The target is an HMA domain-containing protein from Flavobacteriia. The site of interest lies mostly on its β-strands, with nearby loops and helices at the margins, and mixes hydrophobic and polar side chains with a cluster of acidic ones.

Target sequence: MKTIVLIALLTVVGTAWGQKAPKTQTIVIHTSAECAECEERLESGLNFTKGVSFAELDLETRDVTIKYSTKKMTPEKLRSIINELGYDADGTKAKPEALEKLPSCCKPGGMEKHE

The binder is a nanobody, starting from this sequence: QVQLVESGGGPVEAGGSLRLSCAASGRIFSRYFFAWFRQAPGKEREFLSVLKWSRPTASIADSVKGRFTMSRDPAKITVYLQMNGLKPEDTAVYYCAATPPERGRIISDPGAYDDWGQGTQVTVSS

Every structure and binding effect described here is computed, not measured. Residues are numbered sequentially along each chain, without an antibody numbering scheme. Each round makes its swaps in the current lead, the best binder so far.

## Round 1: S30G/I107S/S108H

The binder's Ser30, in CDR1, grazes target Glu60 and Thr61. In CDR3, Ile107 and Ser108 lie against target Thr26 and hydrogen-bond to its backbone, and Ile107 also reaches Val28. Is S30G/I107S/S108H favourable or unfavourable for predicted binding?

Strongly unfavourable. No reliable binding pose emerges. Disturbed packing around Thr26 is a plausible cause, though the swaps cannot be judged separately.

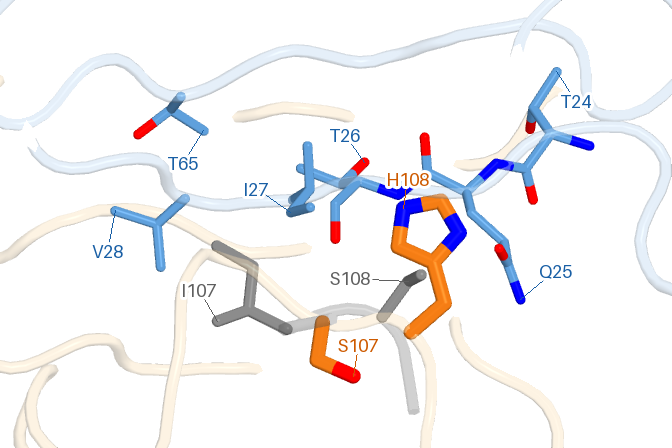
I107S/S108H overlaid on the earlier pose near target Thr26 and Val28, with old side chains gray, new ones orange and target residues blue. In every panel, a dashed line is a polar contact in that particular model; the text follows the consensus of the predictions, so the two can differ.

## Round 2: V50N/S54Y/G104L

In CDR2, Val50 brushes target Thr26 and Ser54 hydrogen-bonds to target Asp58. CDR3's Gly104 pairs backbone to backbone with target Val28. Does V50N/S54Y/G104L strengthen or weaken the modelled complex?

It weakens it greatly, leaving the nanobody's placement uncertain. Bulky residues may not fit where serine and glycine sat, and the polar asparagine could also contribute.

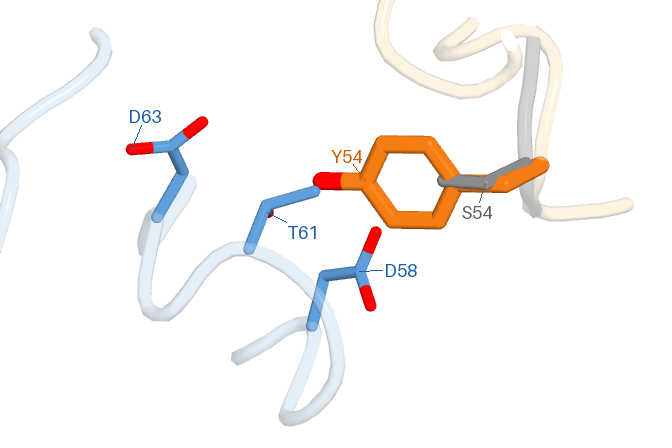
S54Y overlaid on the earlier pose, beside target Asp58, Thr61 and Asp63.

## Round 3: Y113W

Tyr113, in CDR3, has no lasting contact with the target. Would you rate Y113W as positive, negative or null for predicted affinity?

Very negative, most likely. The variant has no dependable pose. Interface contacts do not explain this; perhaps the larger ring alters the shape of CDR3.

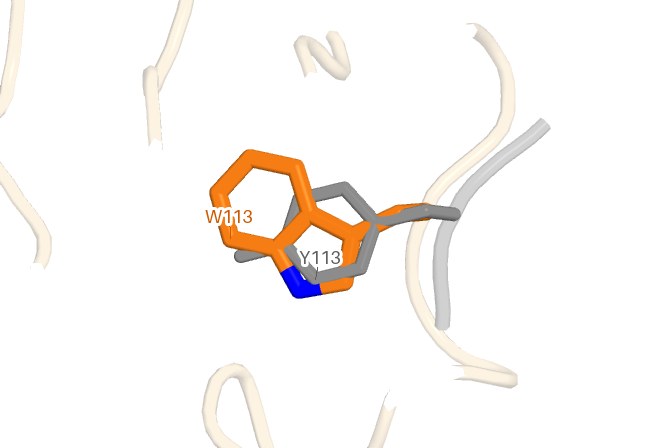
Y113W, with no target residue close enough to be drawn.

## Round 4: S30R/G104P/S108T

The binder's Ser30 skims target Glu60 and Thr61, while its Gly104 and Ser108 bond to the target backbone at Val28 and Thr26. How would you describe the impact of S30R/G104P/S108T on binding?

Sharply negative, the prediction says, and no convincing complex forms. Proline is a reasonable suspect, since it restricts the backbone and lacks an amide hydrogen, but it is not tested alone.

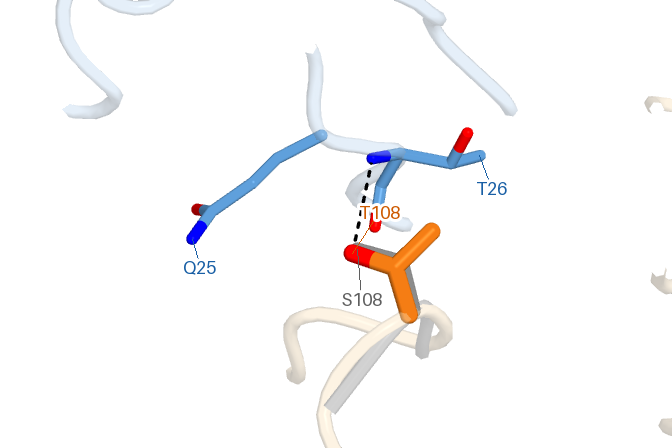
S108T beside target Gln25 and Thr26.

## Round 5: I107L

The binder's Ile107 pairs with the backbone of target Thr26 and rests against Thr26 and Val28. Would I107L count as an affinity-maturing change?

No, it severely erodes predicted affinity, and the pose becomes uncertain. Leucine is the same size as isoleucine but branches farther from the backbone. Branching at the β-carbon favours an extended chain, which may support the pairing here.

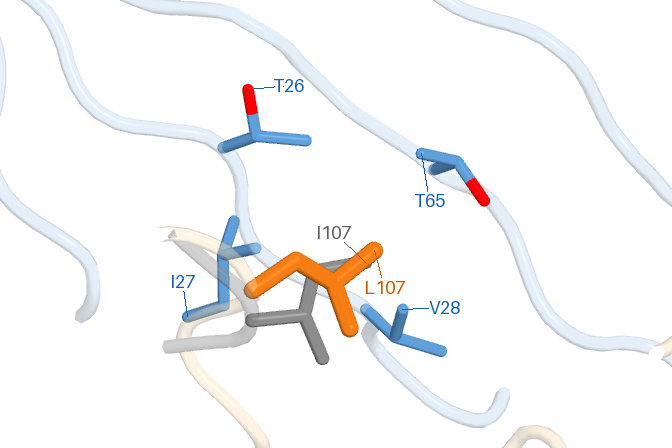
I107L near target Thr26, Ile27 and Val28.

## Round 6: R55W

Arg55, in CDR2, lies against target Glu56 and Asp58, forming a salt bridge with Glu56. Would R55W hurt how this binder sticks to the target?

Yes, it is predicted to hurt badly. No trustworthy pose remains. A rigid, uncharged ring probably suits this acidic patch much less than a flexible, positive side chain.

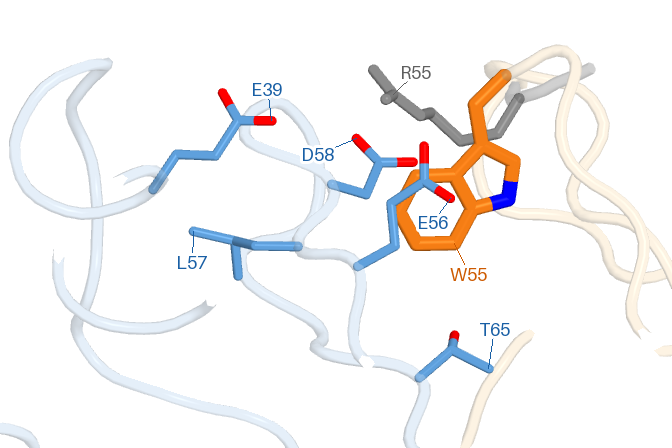
R55W near target Glu39, Glu56 and Asp58.

## Round 7: I107V

The current lead is still the starting design, with Ile107 bonded to the backbone of target Thr26 and touching Thr26 and Val28. Is I107V favourable or unfavourable for predicted binding?

Strongly favourable, and the variant becomes the current lead. Val107 keeps the backbone bond and the packing against Thr26 but gives up Val28, while the binder's Val50 now settles against Thr26. Valine retains the β-branch that leucine lacks, and its smaller size may let the surfaces sit closer.

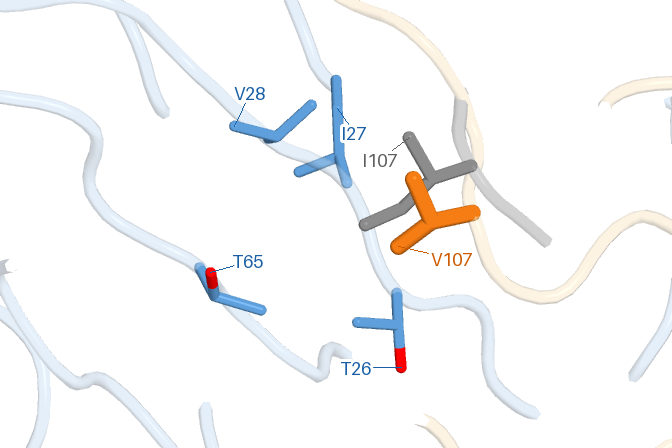
I107V near target Thr26, Val28 and Thr65.

## Round 8: R31K/V107L/D109P

CDR1's Arg31 touches target Thr61 and forms a salt bridge with target Asp63. In CDR3, Val107 pairs with target Thr26, and Asp109 has no steady partner. Does R31K/V107L/D109P strengthen or weaken the modelled complex?

It weakens it greatly. Lys31 loses the salt bridge. Leu107 keeps the backbone bond and reaches target Val28, but the binder's Ser108 stops packing against Thr26. Pro109 makes no lasting contact. Given round 5, leucine probably bears part of the blame.

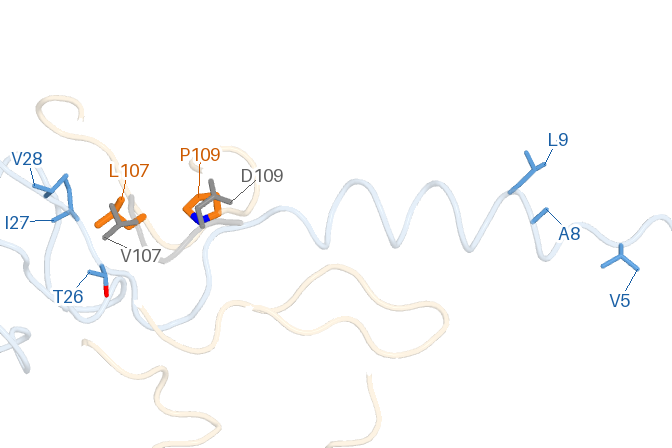
V107L/D109P with target residues including Ala8, Leu9, Thr26 and Val28.

## Round 9: R31K/G111S

The binder's Arg31 meets target Thr61 and Asp63, whereas Gly111, in CDR3, touches nothing on the target consistently. Is R31K/G111S positive, negative or null for predicted affinity?

Negative, most likely. Lys31 still touches Thr61 but again lacks the bridge to Asp63, and Ser111 finds no partner. Lysine's shorter reach may be responsible, although replacing glycine could also affect the loop.

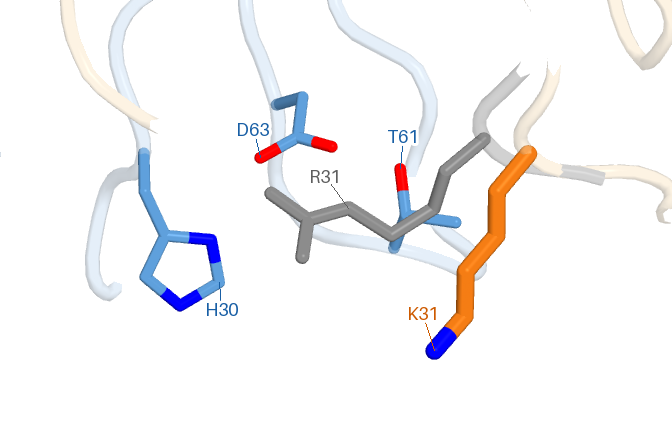
R31K near target His30, Thr61 and Asp63.

## Round 10: R55K

The binder's Arg55 rests on target Glu56 and Asp58 and pairs its charge with Glu56. How would you describe the impact of R55K on predicted binding?

Negligible, most likely, so the current lead keeps arginine. Lys55 preserves the packing without the salt bridge. Set beside the tryptophan result, this suggests that a flexible, positive side chain matters more than that particular bridge.

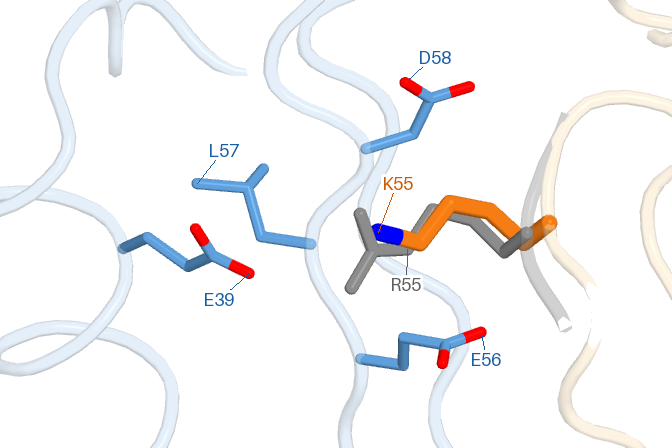
R55K near target Glu39, Glu56 and Asp58.

## Round 11: K52R/R105T

CDR2's Lys52 forms salt bridges with target Asp58 and Asp63 and hydrogen-bonds to Thr61. CDR3's Arg105 holds target Val28 backbone to backbone. Would K52R/R105T be considered affinity-maturing?

Yes, it is predicted to mature affinity, and both swaps are carried forward. Arg52 adds packing against Thr61 and keeps its bonds to Thr61 and Asp63, though it now touches Asp58 without a salt bridge. Thr105 maintains the backbone pairing. Arginine's broad tip may fit better, or β-branched threonine may steady the extended chain; either could explain the gain.

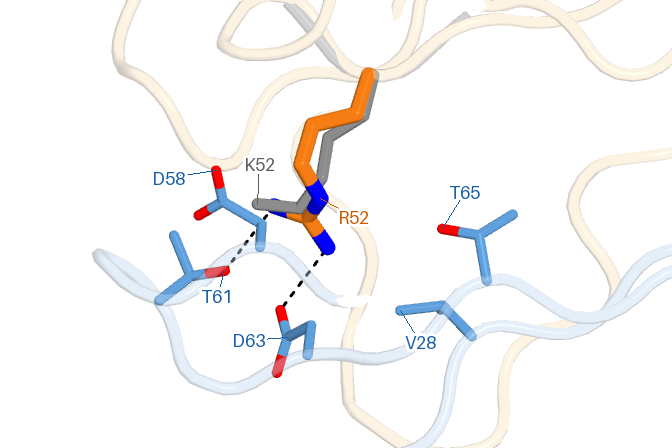
K52R among target Asp58, Thr61 and Asp63.

## Round 12: I106Y

Ile106, in CDR3, nestles against target Gln25 and Ile27. Would I106Y hurt the binder's hold on the target?

Yes, the expected damage is large, and the nanobody no longer has a well-defined pose. Tyrosine's long, flat, polar-tipped side chain probably fits poorly in a space that suits a compact aliphatic one.

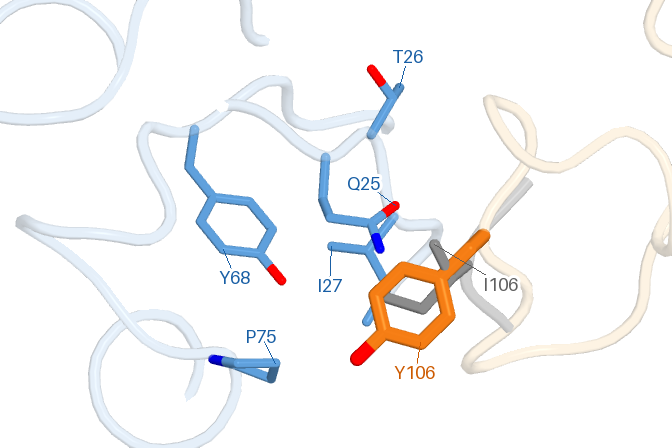
I106Y near target Gln25, Ile27, Tyr68 and Pro75.

## Round 13: R55K/S59D/S108R

In the current lead, Arg55 bridges to target Glu39 and Glu56. CDR2's Ser59 touches target Phe54, and both it and the binder's Ser108 hydrogen-bond to target Thr26. Is R55K/S59D/S108R favourable or unfavourable for predicted binding?

Unfavourable. Lys55 keeps the Glu39 bridge, and Asp59 gains one to target Lys67. However, Arg108 abandons Thr26 for target Thr24 and Gln25, bringing its positive charge near Lys67. Elsewhere, the binder's Val50, Arg52 and Ile60 lose contacts with Thr26, Thr61 and Lys67, respectively. These disruptions seem to outweigh the new salt bridge.

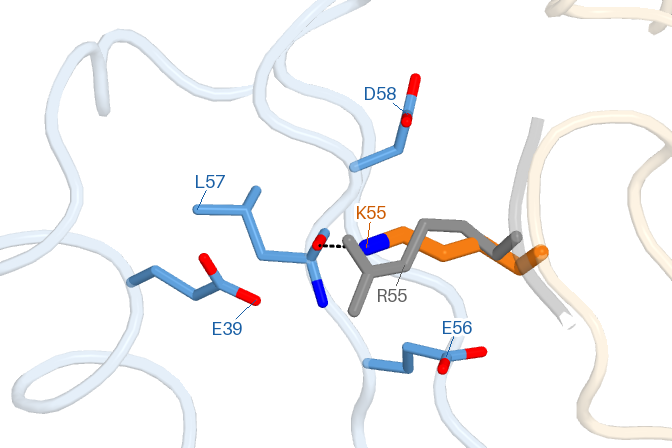
R55K with target Glu39, Glu56, Leu57 and Asp58.

## Round 14: T57I/T105S/S108Y

CDR2's Thr57 leans on target Phe54 and hydrogen-bonds to Glu56. The binder's Thr105 and Ser108 bond to the target backbone at Val28 and Thr26. Does T57I/T105S/S108Y strengthen or weaken the modelled complex?

It weakens it severely, with no credible pose to inspect. Losing the hydroxyl at 57, losing the β-branch at 105 and crowding position 108 are all possible causes.

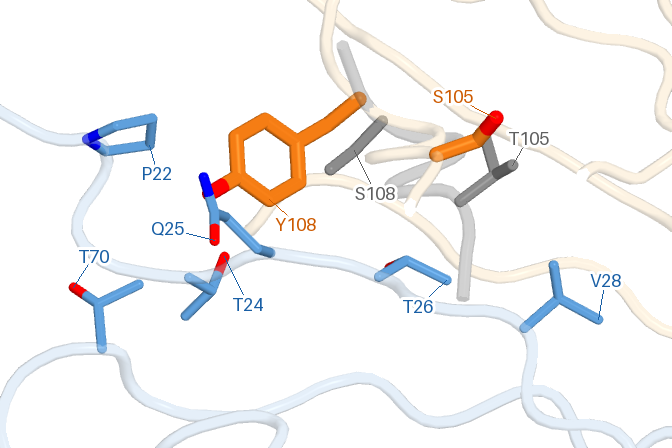
T105S/S108Y overlaid on the earlier pose, near target Thr24, Gln25, Thr26 and Val28.

## Round 15: F33Y/P56S/T57S

CDR1's Phe33 sits against target Val28 and Thr65. In CDR2, Pro56 has no stable contact, and Thr57 meets target Phe54 and Glu56. Would you rate F33Y/P56S/T57S as positive, negative or null for predicted affinity?

Positive, most likely, and all three swaps join the current lead. Tyr33 keeps the ring's packing and adds a hydrogen bond to Thr65. Ser57 preserves threonine's contacts, while Ser56 gains no steady ones. The binder's Arg52 now bridges to target Asp58, and its Ser59 and Ser108 add packing against Thr26 and Gln25, respectively. The tyrosine hydroxyl is an appealing explanation, but a resettled CDR2 could matter as much.

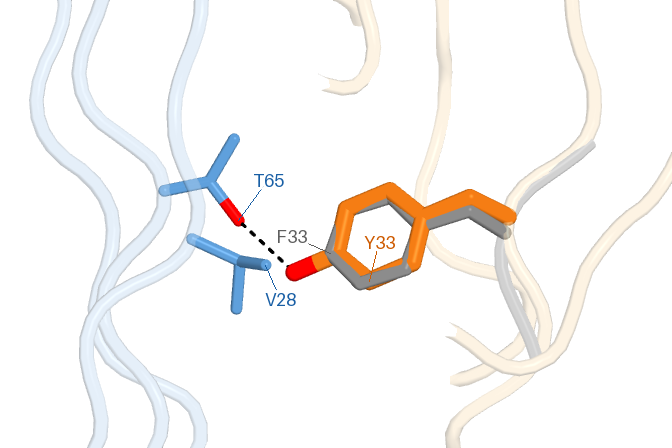
F33Y beside target Val28 and Thr65.

## Round 16: S57V/I106E

The binder's Ser57 touches target Phe54 and hydrogen-bonds to Glu56, and its Ile106 lies on target Gln25 and Ile27. What impact would you expect S57V/I106E to have on binding?

A strongly negative one, by prediction; the binder cannot be placed reliably. Valine has no hydroxyl to offer Glu56, and glutamate would put a charge against hydrophobic Ile27. Either could be costly.

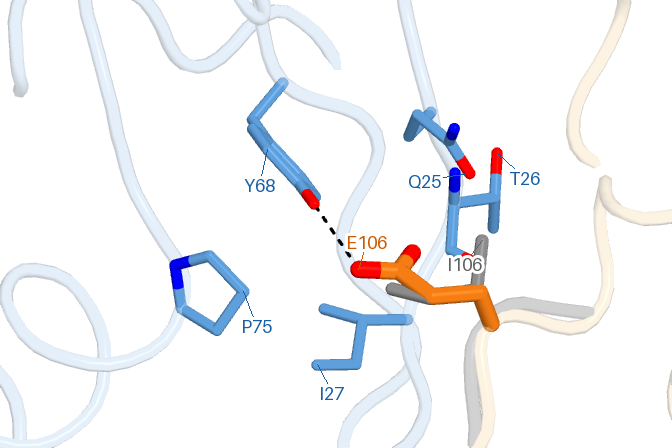
I106E near target Gln25, Ile27 and Tyr68.

## Round 17: R103P

Arg103, in CDR3, lies against target His30 and Asp90. Would R103P be an affinity-maturing change?

No, predicted affinity stays about flat, and arginine is retained. Pro103 keeps the contact with His30 and loses Asp90, which suggests that the latter contributes little.

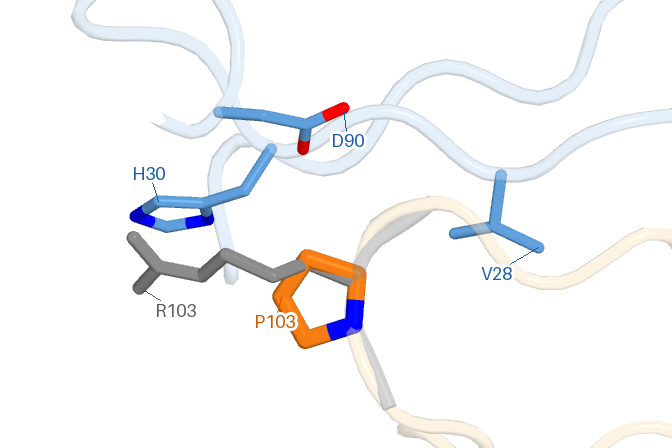
R103P near target Val28, His30 and Asp90.

## The resulting design

The best design is the one from round 15, carrying F33Y/K52R/P56S/T57S/R105T/I107V. It is predicted to bind far better than the starting nanobody, and its interface is modelled with confidence.

Final sequence: QVQLVESGGGPVEAGGSLRLSCAASGRIFSRYYFAWFRQAPGKEREFLSVLRWSRSSASIADSVKGRFTMSRDPAKITVYLQMNGLKPEDTAVYYCAATPPERGTIVSDPGAYDDWGQGTQVTVSS

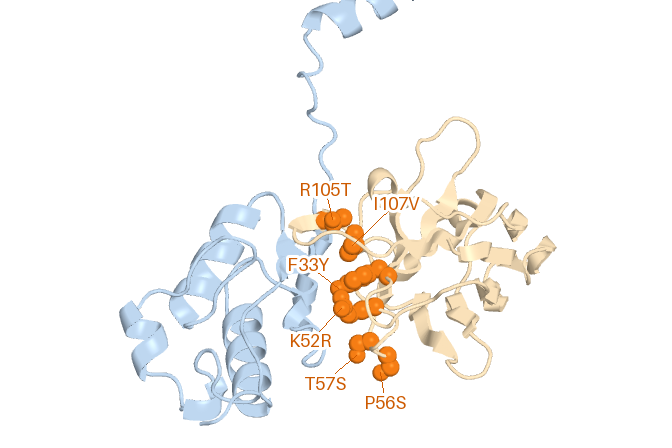
The whole final complex, with the target pale blue, the binder pale orange and side chains that differ from the start as orange spheres.

## What this target wants

The predictions favour a CDR3 whose residues 104 to 108 run alongside the target strand, pairing with the backbone at Thr26 and Val28. The preferred side chains are compact: glycine at 104, isoleucine at 106, valine at 107 and serine at 108, with threonine accepted at 105. The evidence is clearest at 106 and 107, because the others change only alongside further swaps.

They also favour flexible, positive side chains facing the acidic patch: arginine at binder position 52 for target Asp58 and Asp63, and arginine or lysine at 55 near target Glu39 and Glu56. Small hydroxyl-bearing residues at 54, 57 and 59 bond to target Asp58, Glu56 and Thr26, while tyrosine at 33 both packs and hydrogen-bonds at target Thr65. The framework's Ile60 and Asp62 hold target Lys67.

The predictions argue against leucine at 107, tyrosine at 106 and tryptophan at 55 or 113, even though 113 makes no steady target contact. Less certainly, they discourage lysine at 31, a purely hydrophobic residue at 57, a negative charge at 106, and anything larger at 104 or 108.